# Antibody variants against a group-specific protein from Lactobacillaceae

The site on this target, a group-specific protein from Lactobacillaceae, posed a mixed chemical problem. Its loops and helices presented basic side chains, hydroxyls and backbone groups beside hydrophobic residues, so an antibody Fv had to cover nonpolar surface while compensating polar groups for the water it displaced. All structures here were computer models, and all binding outcomes were predicted from them rather than measured.

Target sequence: MNTTTKAFYIAGSFKMVRLVNTLADKLTSNGFSRTYDWSNNQAQPTLTELHDIAYAEYQGIVACDFFVFVFPGGKGANIEFGIATALNKPIYIFDTTNALEEPESTSTFYLMDHVHRFYGTADEFSDYVSSRNSSIFSNHP

Starting Fv: VH: QVQLVQSGAEVKKPGASVKVSCKASGYTFSNYWMNWVRQAPGQGLEWMGEILPRDGLTYYDEKFQGRVTMTRDTSISTAYMELSRLRSDDTAVYYCARVEYDMDYADYYWGQGTTVTVSS VL: DIQMTQSPSFLSASVGDRVTITCRASQSIEDDLAWYQQKPEKAPKRLIYKASDLDSGVPSRFSGSGSGTEFTLTISSLQPEDFATYYCQQNYIDSTTFGQGTKLEIK

The two are predicted to dock like this:
């Protein structure tokens, strides 16, 4: 049984960055590592800085074992969702509104088999994600 | 229809505490952030903080850290804001506001306001 | 914190006038700027979001423009019901701040 530390990338809107970082801290406390912390980027980046940020975000998604999405997300978070889908990453969505269970407010891509939608508390979500990605709770890939 | 009904006006002395309530109806209370914003007489609006009612997570503006406590009771769809160690410059109208985050913006739905007067 | 500064703080105008209110951010907020109208003893009402998008039910005489650090609210032909205080609000990244307000009174 392999017992390596699993890594995650977490995406969300800057408007909900406090919740994003709360969830990231809970997962880190459970023994996972965050591949890239985009919340510390300075305001007013140059085009060169934006280019470097984009590559850091992309490589963070590539390096992750699972992808976390705080819904509702911004345009950037939805692009990153698409990248994670193309890379065959397991995706966990923390749905703050329960809107993903309503046909008129969800998207077809959120319903794909690799996407695990969750409505509940931050603690419940952290436990859910951790149990699915812990070597103690999962003995197979 | 979304409605936020706040508790009535309060008169307090310096050093006291005040607890303002905000009863929500017309939507699923647990699913939307509740913000608290105040407005001193003749002044602009001042964001105080927010709570996610489903699990009680709170984030406060640093100006109010240590004096403000935001809570809720989901069984009666009611949010609360308590401000302690009141000073005369805490005299203001206090608003609750439900916030609906969209991908590109945030929508605010406001309560009617609660006047808190702090005087000797 | 991102500071929002409105000008003018006070504006006296007549029905039918074109009025312009400006809002300056201390750093770029892209287009994450809203305009609010507040009448006495009432809660604020949003007019404009994303700097230029008119909220539902808001009259077309209201318009917003700008991006980055400079933003403008324009009322093309002032009506009696438009006398109020106007606030800009930024909600960029993880902060929310309001401008100090512009009181628009009848001349």
């Amino acid at each position: 049984m392999n017992t390596t530390t699993k890594a995650f990338y977490i995406a969300g809107s800057f408007k909900m960055v406090r919740l994003v970082n709360t969830l990231a801290d809970k997962l880190t406390s459970n023994g996972f590592s965050r591949t890239y912390d985009w919340s510390n980027n300075q305001a007013q980046p140059t085009l060169t800085e934006l280019h470097d940020i984009a590559y850091a975000e992309y490589q963070g998604i590539v390096a992750c074992d699972f992808f976390v999405f705080v819904f509702p997300g911004g345009k950037g978070a939805n692009i990153e969702f698409g990248i994670a889908t193309a890379l065959n990453k397991p995706i966990y969505i923390f749905d703050t509104t329960n809107a993903l269970e309503e046909p008129e407010s969800t998207s077809t891509f959120y319903l794909m088999d690799h996407v695990h939608r969750f409505y509940g508390t931050a603690d419940e979500f952290s436990d859910y994600v951790s149990s699915r990605n812990s070597s103690i709770f999962s003995n197979h890939p | 229809q979304v409605q936020l009904v706040q508790s009535g006006a309060e008169v307090k002395k310096p050093g006291a505490s005040v607890k303002v309530s905000c009863k929500a109806s017309g939507y699923t209370f647990s699913n939307y952030w509740m913000n608290w914003v105040r407005q001193a007489p003749g002044q602009g609006l001042e964001w105080m903080g927010e709570i996610l009612p489903r699990d009680g997570l709170t984030y406060y503006d640093e100006k109010f850290q240590g004096r403000v406590t935001m809570t809720r009771d989901t069984s009666i769809s009611t949010a609360y804001m308590e401000l302690s160690r009141l000073r005369s410059d805490d005299t203001a109208v206090y608003y609750c506001a439900r916030v609906e985050y969209d991908m590109d913006y945030a929508d605010y739905y406001w309560g009617q306001g609660t006047t808190v007067t702090v005087s000797s | 914190d991102i500071q929002m500064t409105q000008s003018p703080s006070f504006l006296s105008a007549s029905v039918g006038d074109r009025v312009t209110i400006t809002c300056r951010a201390s750093q770029s907020i892209e287009d994450d700027l809203a305009w609010y109208q507040q009448k006495p003893e009432k809660a604020p009402k949003r007019l404009i979001y994303k700097a230029s998008d008119l909220d539902s039910g808001v009259p077309s005489r209201f318009s917003g423009s700008g991006s980055g650090t400079e933003f403008t609210l324009t009322i093309s032909s002032l009506q009696p019901e438009d006398f109020a205080t106007y606030y800009c609000q930024q909600n960029y990244i993880d902060s929310t701040t309001f401008g100090q307000g512009t009181k628009l009174e009848i001349k």

Binder residues are marked heavy or light, and numbering is sequential along each chain rather than by an antibody scheme.

## 1. Heavy Asn31Thr and heavy Tyr59Asn

Heavy Asn31, in CDR-H1, lay against target Thr97 and Tyr119, hydrogen-bonding to Tyr119 and the Thr97 backbone. Heavy Tyr59, in CDR-H2, rested on target Arg18 and hydrogen-bonded to its backbone and to Thr22. The variant scored far below the starting design, which remained the incumbent. It gave no reliable pose. Both replacements may have fallen short of the old partners, but their effects were not separated.

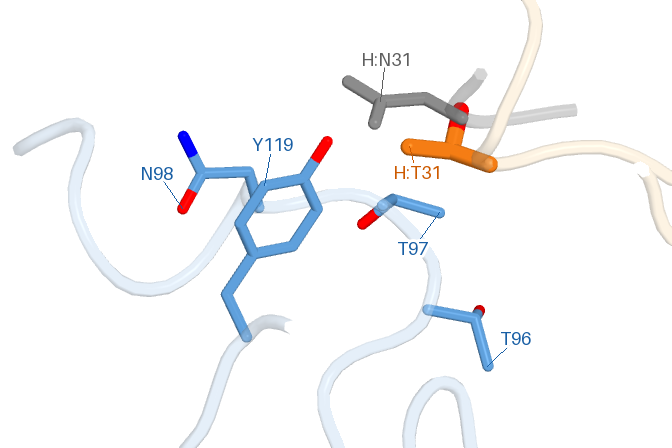
Heavy Asn31Thr is overlaid on the earlier pose near target Thr97 and Tyr119, with the old side chain gray, the new one orange and target residues blue. In every panel, a dashed line is a polar contact in that particular model; a bond that most other predictions lack is treated as absent in the text.

## 2. Heavy Asn31Glu and heavy Asp104Ile

Heavy Asn31, the partner of target Thr97 and Tyr119, changed alongside heavy Asp104 of CDR-H3, which grazed target Lys15 and Lys75. Computed binding went down sharply. The new contacts could not be assigned. Glutamate may have fitted the asparagine's niche poorly, or removing an acid near the lysines may have cost attraction.

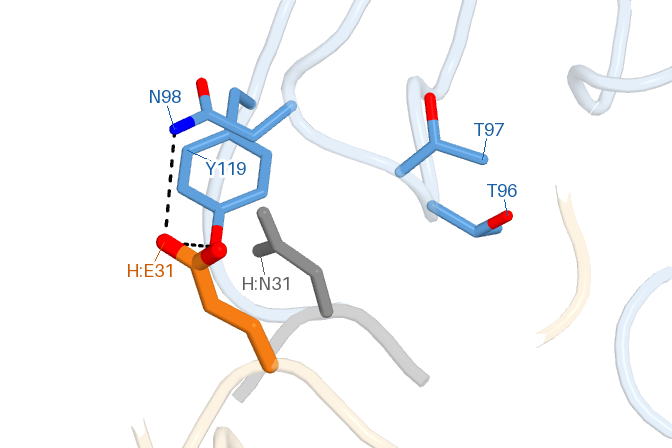
Heavy Asn31Glu is shown with target Thr96, Thr97, Asn98 and Tyr119.

## 3. Heavy Tyr101Glu

Heavy Tyr101, in CDR-H3, packed against target Lys15 and Met16. With glutamate there, the Fv was predicted to bind much more weakly, and its placement was uncertain. An acid beside lysine can look attractive, but lysine and methionine both have long nonpolar stretches, which probably suited an aromatic ring better.

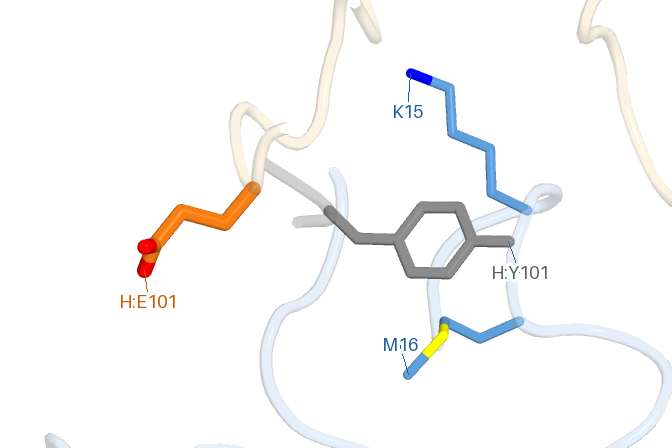
Heavy Tyr101Glu is shown beside target Lys15 and Met16.

## 4. Heavy Asp102Thr and light Asn91Asp

Heavy Asp102, in CDR-H3, had no lasting target contact, while light Asn91, in CDR-L3, brushed target Lys15. This variant ranked higher and became the incumbent, carrying both edits forward.

Heavy Thr102 just reached target Pro72, light Asp91 still only brushed target Lys15, and heavy Arg54 gained a hydrogen bond to target Tyr119. The pair effectively moved a negative charge toward the lysine, which may have improved attraction, although neither edit was tested alone.

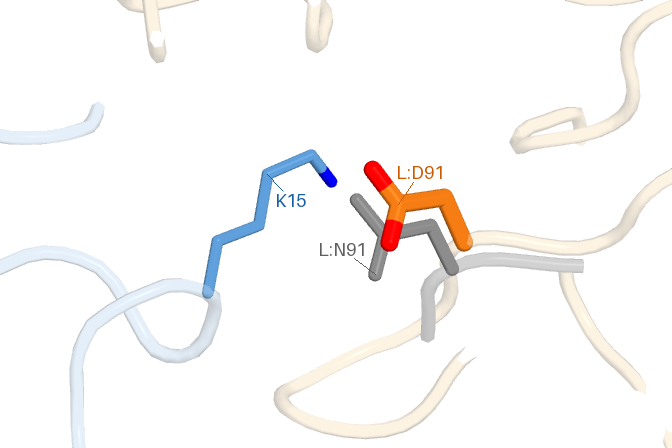
Light Asn91Asp is shown beside target Lys15.

## 5. Heavy Tyr105Trp

Heavy Tyr105, in CDR-H3, made only glancing contact with target Lys15. Computed binding stayed about level, and the edit was not kept. Tryptophan found no persistent partner, although light Gln27 now lay against target Gln44. The ring at heavy 105 probably contributed little directly.

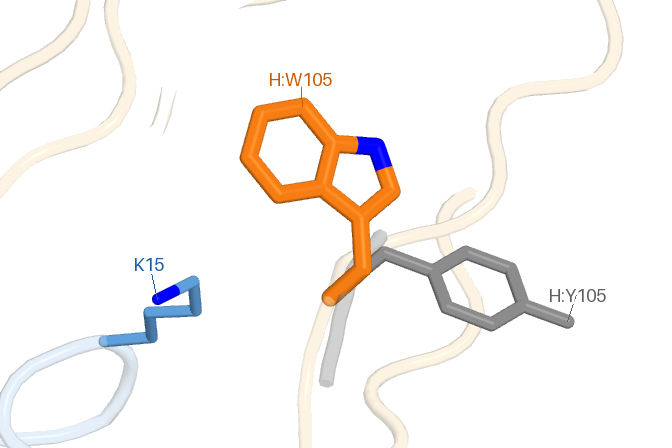
Heavy Tyr105Trp is shown with target Lys15.

## 6. Heavy Asp55Thr and heavy Tyr101Phe

Heavy Asp55, in CDR-H2, sat against target Thr121 and hydrogen-bonded to the Ala122 backbone. Heavy Tyr101 covered target Lys15 and Met16. Together the edits were predicted to destabilize the complex severely, leaving no dependable pose. Aspartate is well suited to accepting a backbone hydrogen bond, and threonine may have substituted poorly. Loss of the tyrosine hydroxyl could also have mattered.

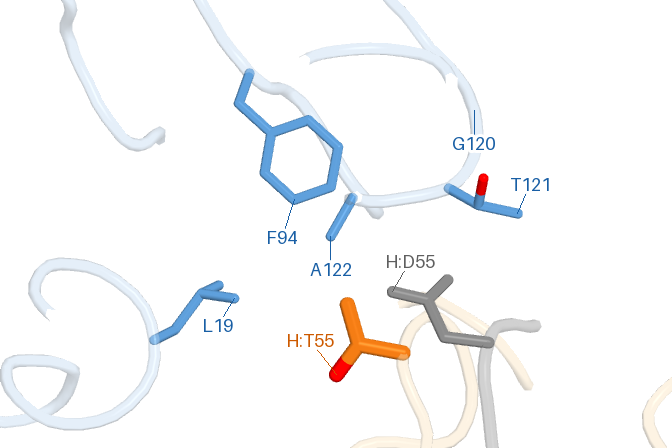
Heavy Asp55Thr is overlaid on the earlier pose near target Gly120, Thr121 and Ala122.

## 7. Heavy Leu57Tyr and light Ser28Thr

Heavy Leu57, in CDR-H2, skimmed target Leu19, Thr22 and Ala122, and light Ser28, in CDR-L1, leaned on target Gln44. The variant ranked far lower than the incumbent and could not be placed with confidence. Tyrosine may have crowded the nearby target helices, though a cost from the light edit was not excluded.

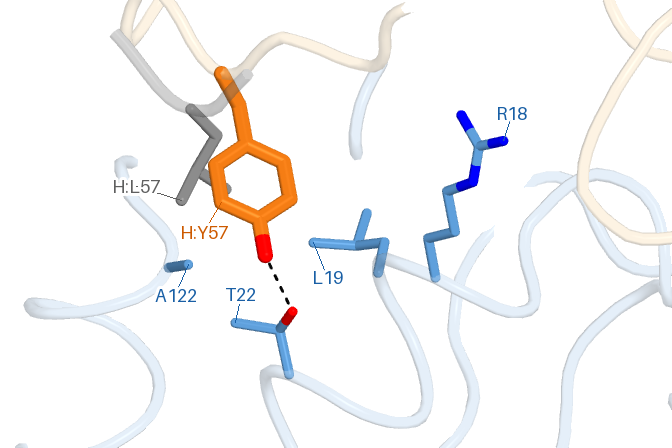
Heavy Leu57Tyr is shown among target Arg18, Leu19, Thr22 and Ala122.

## 8. Heavy Tyr59Val

Heavy Tyr59 lay along target Arg18, hydrogen-bonding to its backbone and to Thr22. Valine alone sent computed binding steeply down. No trustworthy pose emerged, but a short, branched hydrocarbon offers neither the ring's reach nor its hydroxyl. Hydrophobicity alone was apparently insufficient here.

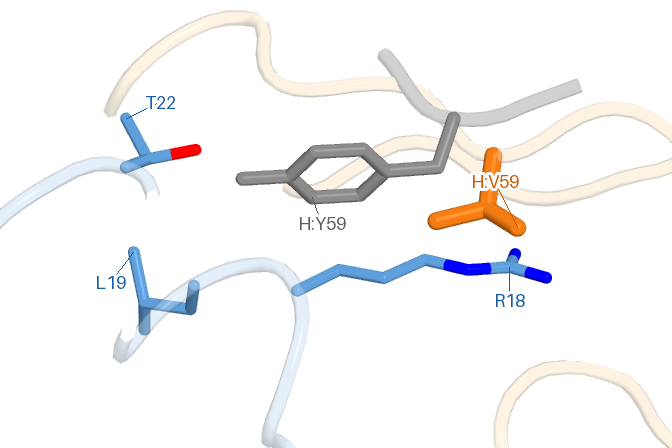
Heavy Tyr59Val is overlaid on the earlier pose beside target Arg18, Leu19 and Thr22.

## 9. Heavy Arg54Tyr and heavy Asp55Gln

Heavy Arg54, in CDR-H2, hydrogen-bonded to target Tyr119 and the backbones of Thr96 and Gly120, packing against these and Thr121. Heavy Asp55 engaged target Thr121 and the Ala122 backbone. The variant scored far below the incumbent, with its binding geometry unresolved. The edits removed neighboring charges and changed both side-chain shapes, probably disrupting bonds to the target backbone.

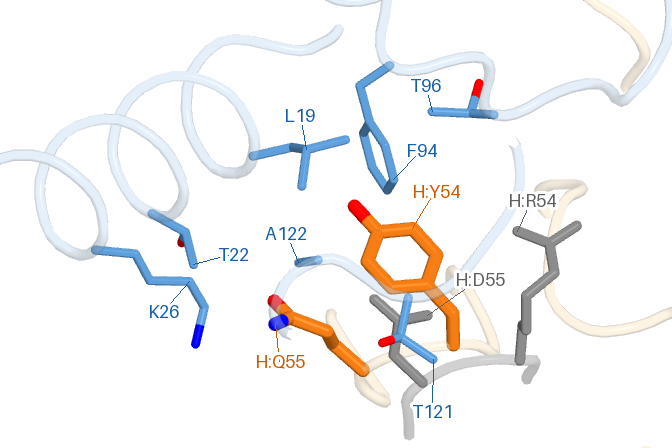
Heavy Arg54Tyr and Asp55Gln are shown near target Thr96, Thr121 and Ala122.

## 10. Light Ser95Pro

Light Ser95, in CDR-L3, had no consistent contact with the target. Proline was predicted to stabilize the complex, and this variant became the incumbent.

The new ring packed against target Arg18. Heavy Tyr59 gained contact with target Leu19 and light Tyr92 with target Phe14, while light Asp94 formed a backbone-to-backbone hydrogen bond with that phenylalanine. Heavy Arg54 lost its bond to target Tyr119, and light Asp94 its packing against target Val17. Added nonpolar surface and a reseated loop plausibly outweighed those losses.

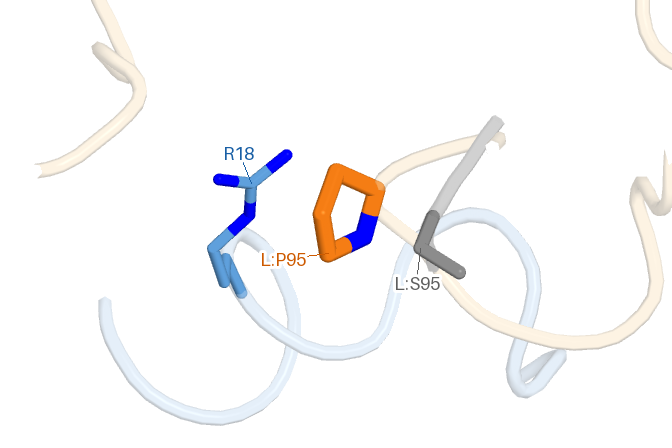
Light Ser95Pro is shown beside target Arg18.

## 11. Light Ser28Thr and light Pro95Tyr

Light Ser28 now only grazed target Gln44, while light Pro95 rested on target Arg18. The variant ranked about level with the incumbent, which was retained.

Light Thr28 brushed target Ala43 and Gln44, and light Tyr95 scarcely reached target Arg18. Light Asp91 gained a salt bridge to target Lys15. Light Ile93 and Asp94 packed against target Val17, though Asp94 lost its bond to that residue's backbone. These exchanges may have balanced, so proline did not appear uniquely required.

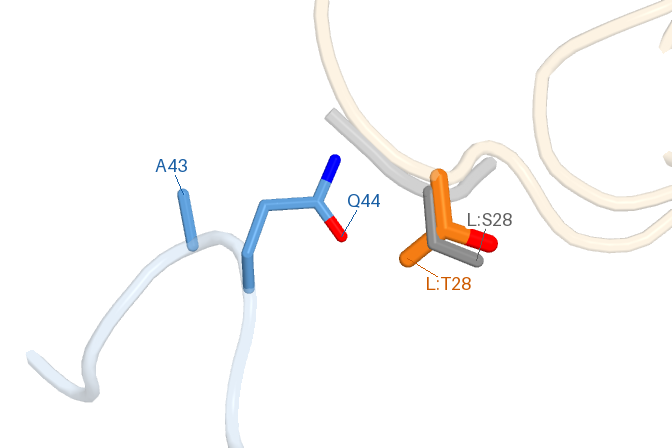
Light Ser28Thr is shown with target Ala43 and Gln44.

## 12. Heavy Leu57Arg and heavy Asp104Gly

Heavy Leu57 made marginal contact with target Leu19 and Thr22, as did heavy Asp104 with target Lys15 and Lys75. The edited Fv was predicted to bind far more weakly and had no convincing pose. Both edits made it more positive against a site bearing basic residues. Arginine's length or glycine's flexibility could also have contributed.

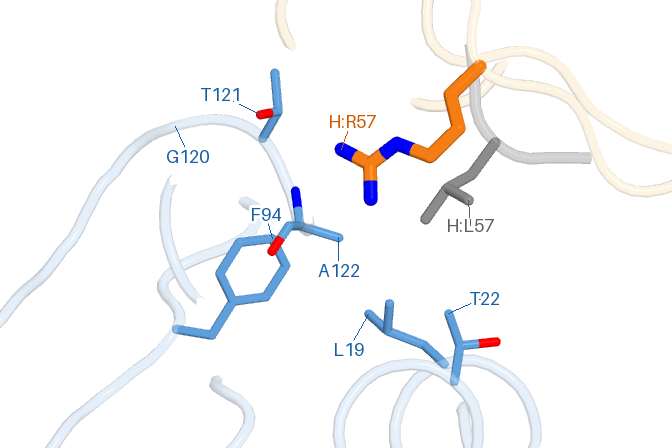
Heavy Leu57Arg is overlaid on the earlier pose near target Leu19, Thr22 and Ala122.

## 13. Light Asp94Glu

Light Asp94, in CDR-L3, formed a salt bridge with target Arg18 and packed against Lys15, Met16 and Arg18. It also hydrogen-bonded to the target backbone at Phe14, Val17 and Arg18. Glutamate scored about the same and was not adopted.

It preserved those interactions and added packing against target Val17. Heavy Tyr101 gained contacts with target Pro72 and the Lys15 backbone, while heavy Arg54 traded bonds to target Thr96 and Gly120 for one to Tyr119. The interface seemed to accommodate the longer acid.

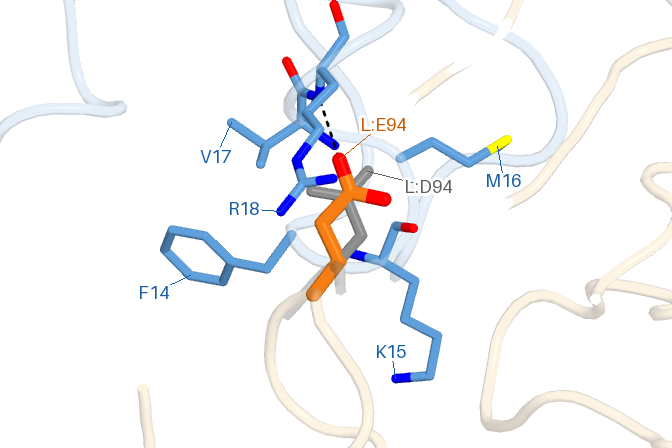
Light Asp94Glu is shown along target Phe14 through Arg18.

## 14. Light Asp94Val

Valine replaced light Asp94, the acid paired with target Arg18 and bonded to the nearby backbone. Computed binding hardly moved, and the incumbent stayed.

Valine kept only packing against target Lys15 and Arg18. Heavy Leu52 met target Thr96, heavy Tyr101 met target Pro72, and heavy Arg54 switched partners as in variant 13. The aspartate's polar bonds may have done little more than repay the cost of shedding water, or the new packing may have compensated.

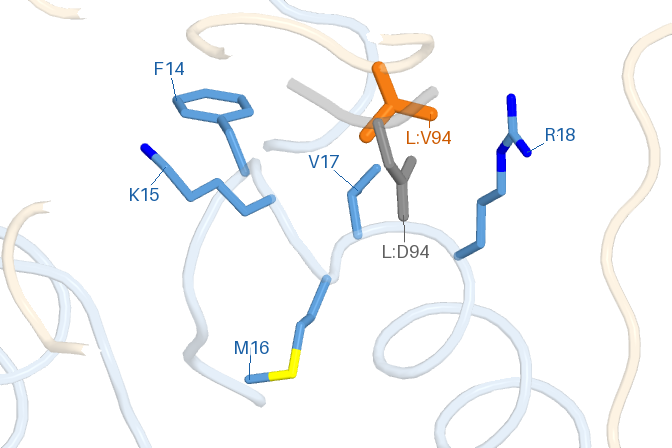
Light Asp94Val is shown along target Phe14 through Arg18.

## 15. Heavy Tyr59Asn and heavy Tyr105Phe

Heavy Tyr59 covered target Arg18 and Leu19 and hydrogen-bonded to Thr22 and the Arg18 backbone. Heavy Tyr105 skimmed target Lys15. The variant ranked lower than the incumbent.

Heavy Asn59 retained only packing against target Arg18, whereas heavy Phe105 kept the faint lysine contact. The losses at heavy 59 were the likelier cause, consistent with variant 8, though this pairing did not isolate them.

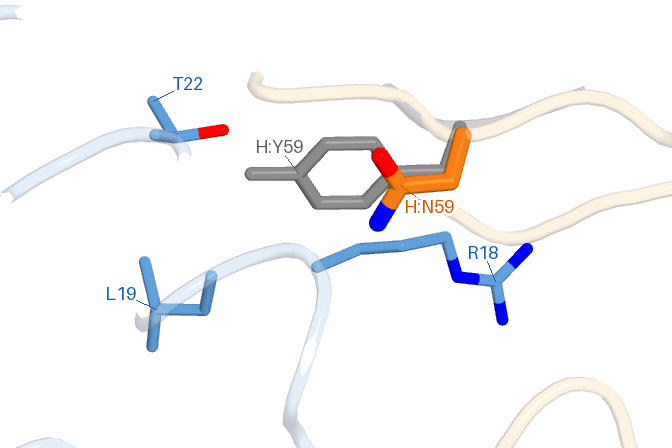
Heavy Tyr59Asn is shown with target Arg18, Leu19 and Thr22.

## 16. Light Asp94Gln

Light Asp94, which lay along target Phe14 through Arg18 and paired with the arginine's charge, became a neutral amide. Predicted binding was essentially unchanged, and the edit was not kept. Glutamine preserved the hydrogen bonds to the backbone but lost the salt bridge and the packing against target Met16, while heavy Tyr101 reached target Pro72. As with valine, the charge appeared dispensable.

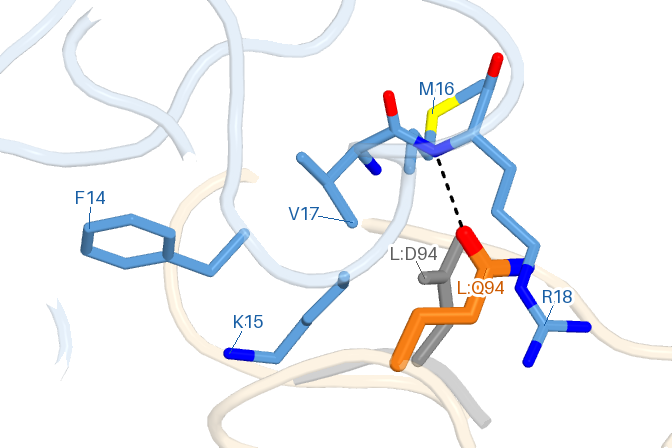
Light Asp94Gln is shown along target Phe14 through Arg18.

## The final design and what the predictions favored

Variant 10 was the best overall. It carried heavy Asp102Thr, light Asn91Asp and light Ser95Pro, scored far above the start, and had a confidently modeled interface.

Final Fv: VH: QVQLVQSGAEVKKPGASVKVSCKASGYTFSNYWMNWVRQAPGQGLEWMGEILPRDGLTYYDEKFQGRVTMTRDTSISTAYMELSRLRSDDTAVYYCARVEYTMDYADYYWGQGTTVTVSS VL: DIQMTQSPSFLSASVGDRVTITCRASQSIEDDLAWYQQKPEKAPKRLIYKASDLDSGVPSRFSGSGSGTEFTLTISSLQPEDFATYYCQQDYIDPTTFGQGTKLEIK

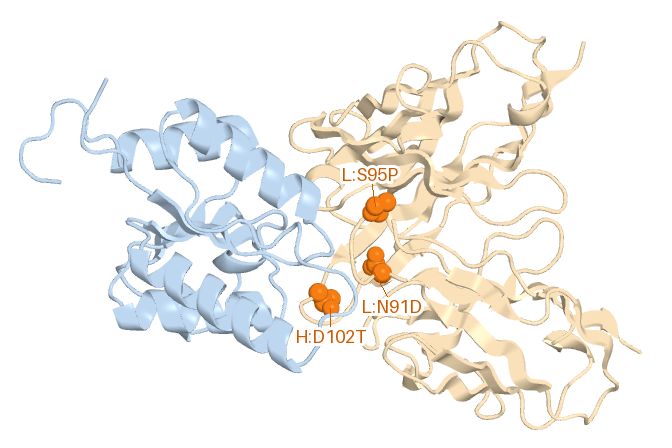
The whole final complex is shown with the target pale blue, the binder pale orange and side chains that differ from the start as orange spheres.

The predictions favored tyrosine at heavy 59, with its ring and hydroxyl serving target Arg18, Leu19 and Thr22, and at heavy 101, across target Lys15 and Met16. Single edits supported both. They also favored keeping heavy Asn31, Arg54 and Asp55 as polar partners for the target backbone, although that evidence came from paired edits.

Around the target's basic residues, the preferred design combined acids with packing. Light Asp32 and Asp91 attended target Lys15, while heavy Glu50, heavy Trp47 and light Pro95 surrounded target Arg18. Of these, only light 91 and 95 were varied. Light 94 accepted acidic, amide and nonpolar side chains despite the aspartate's extensive contacts, and heavy 105 tolerated tryptophan.

The predictions argued against small side chains at heavy 59 and glutamate at heavy 101. Less certainly, they disfavored enlarging heavy Leu57 or removing the acid at heavy 104, even though both residues only grazed the target.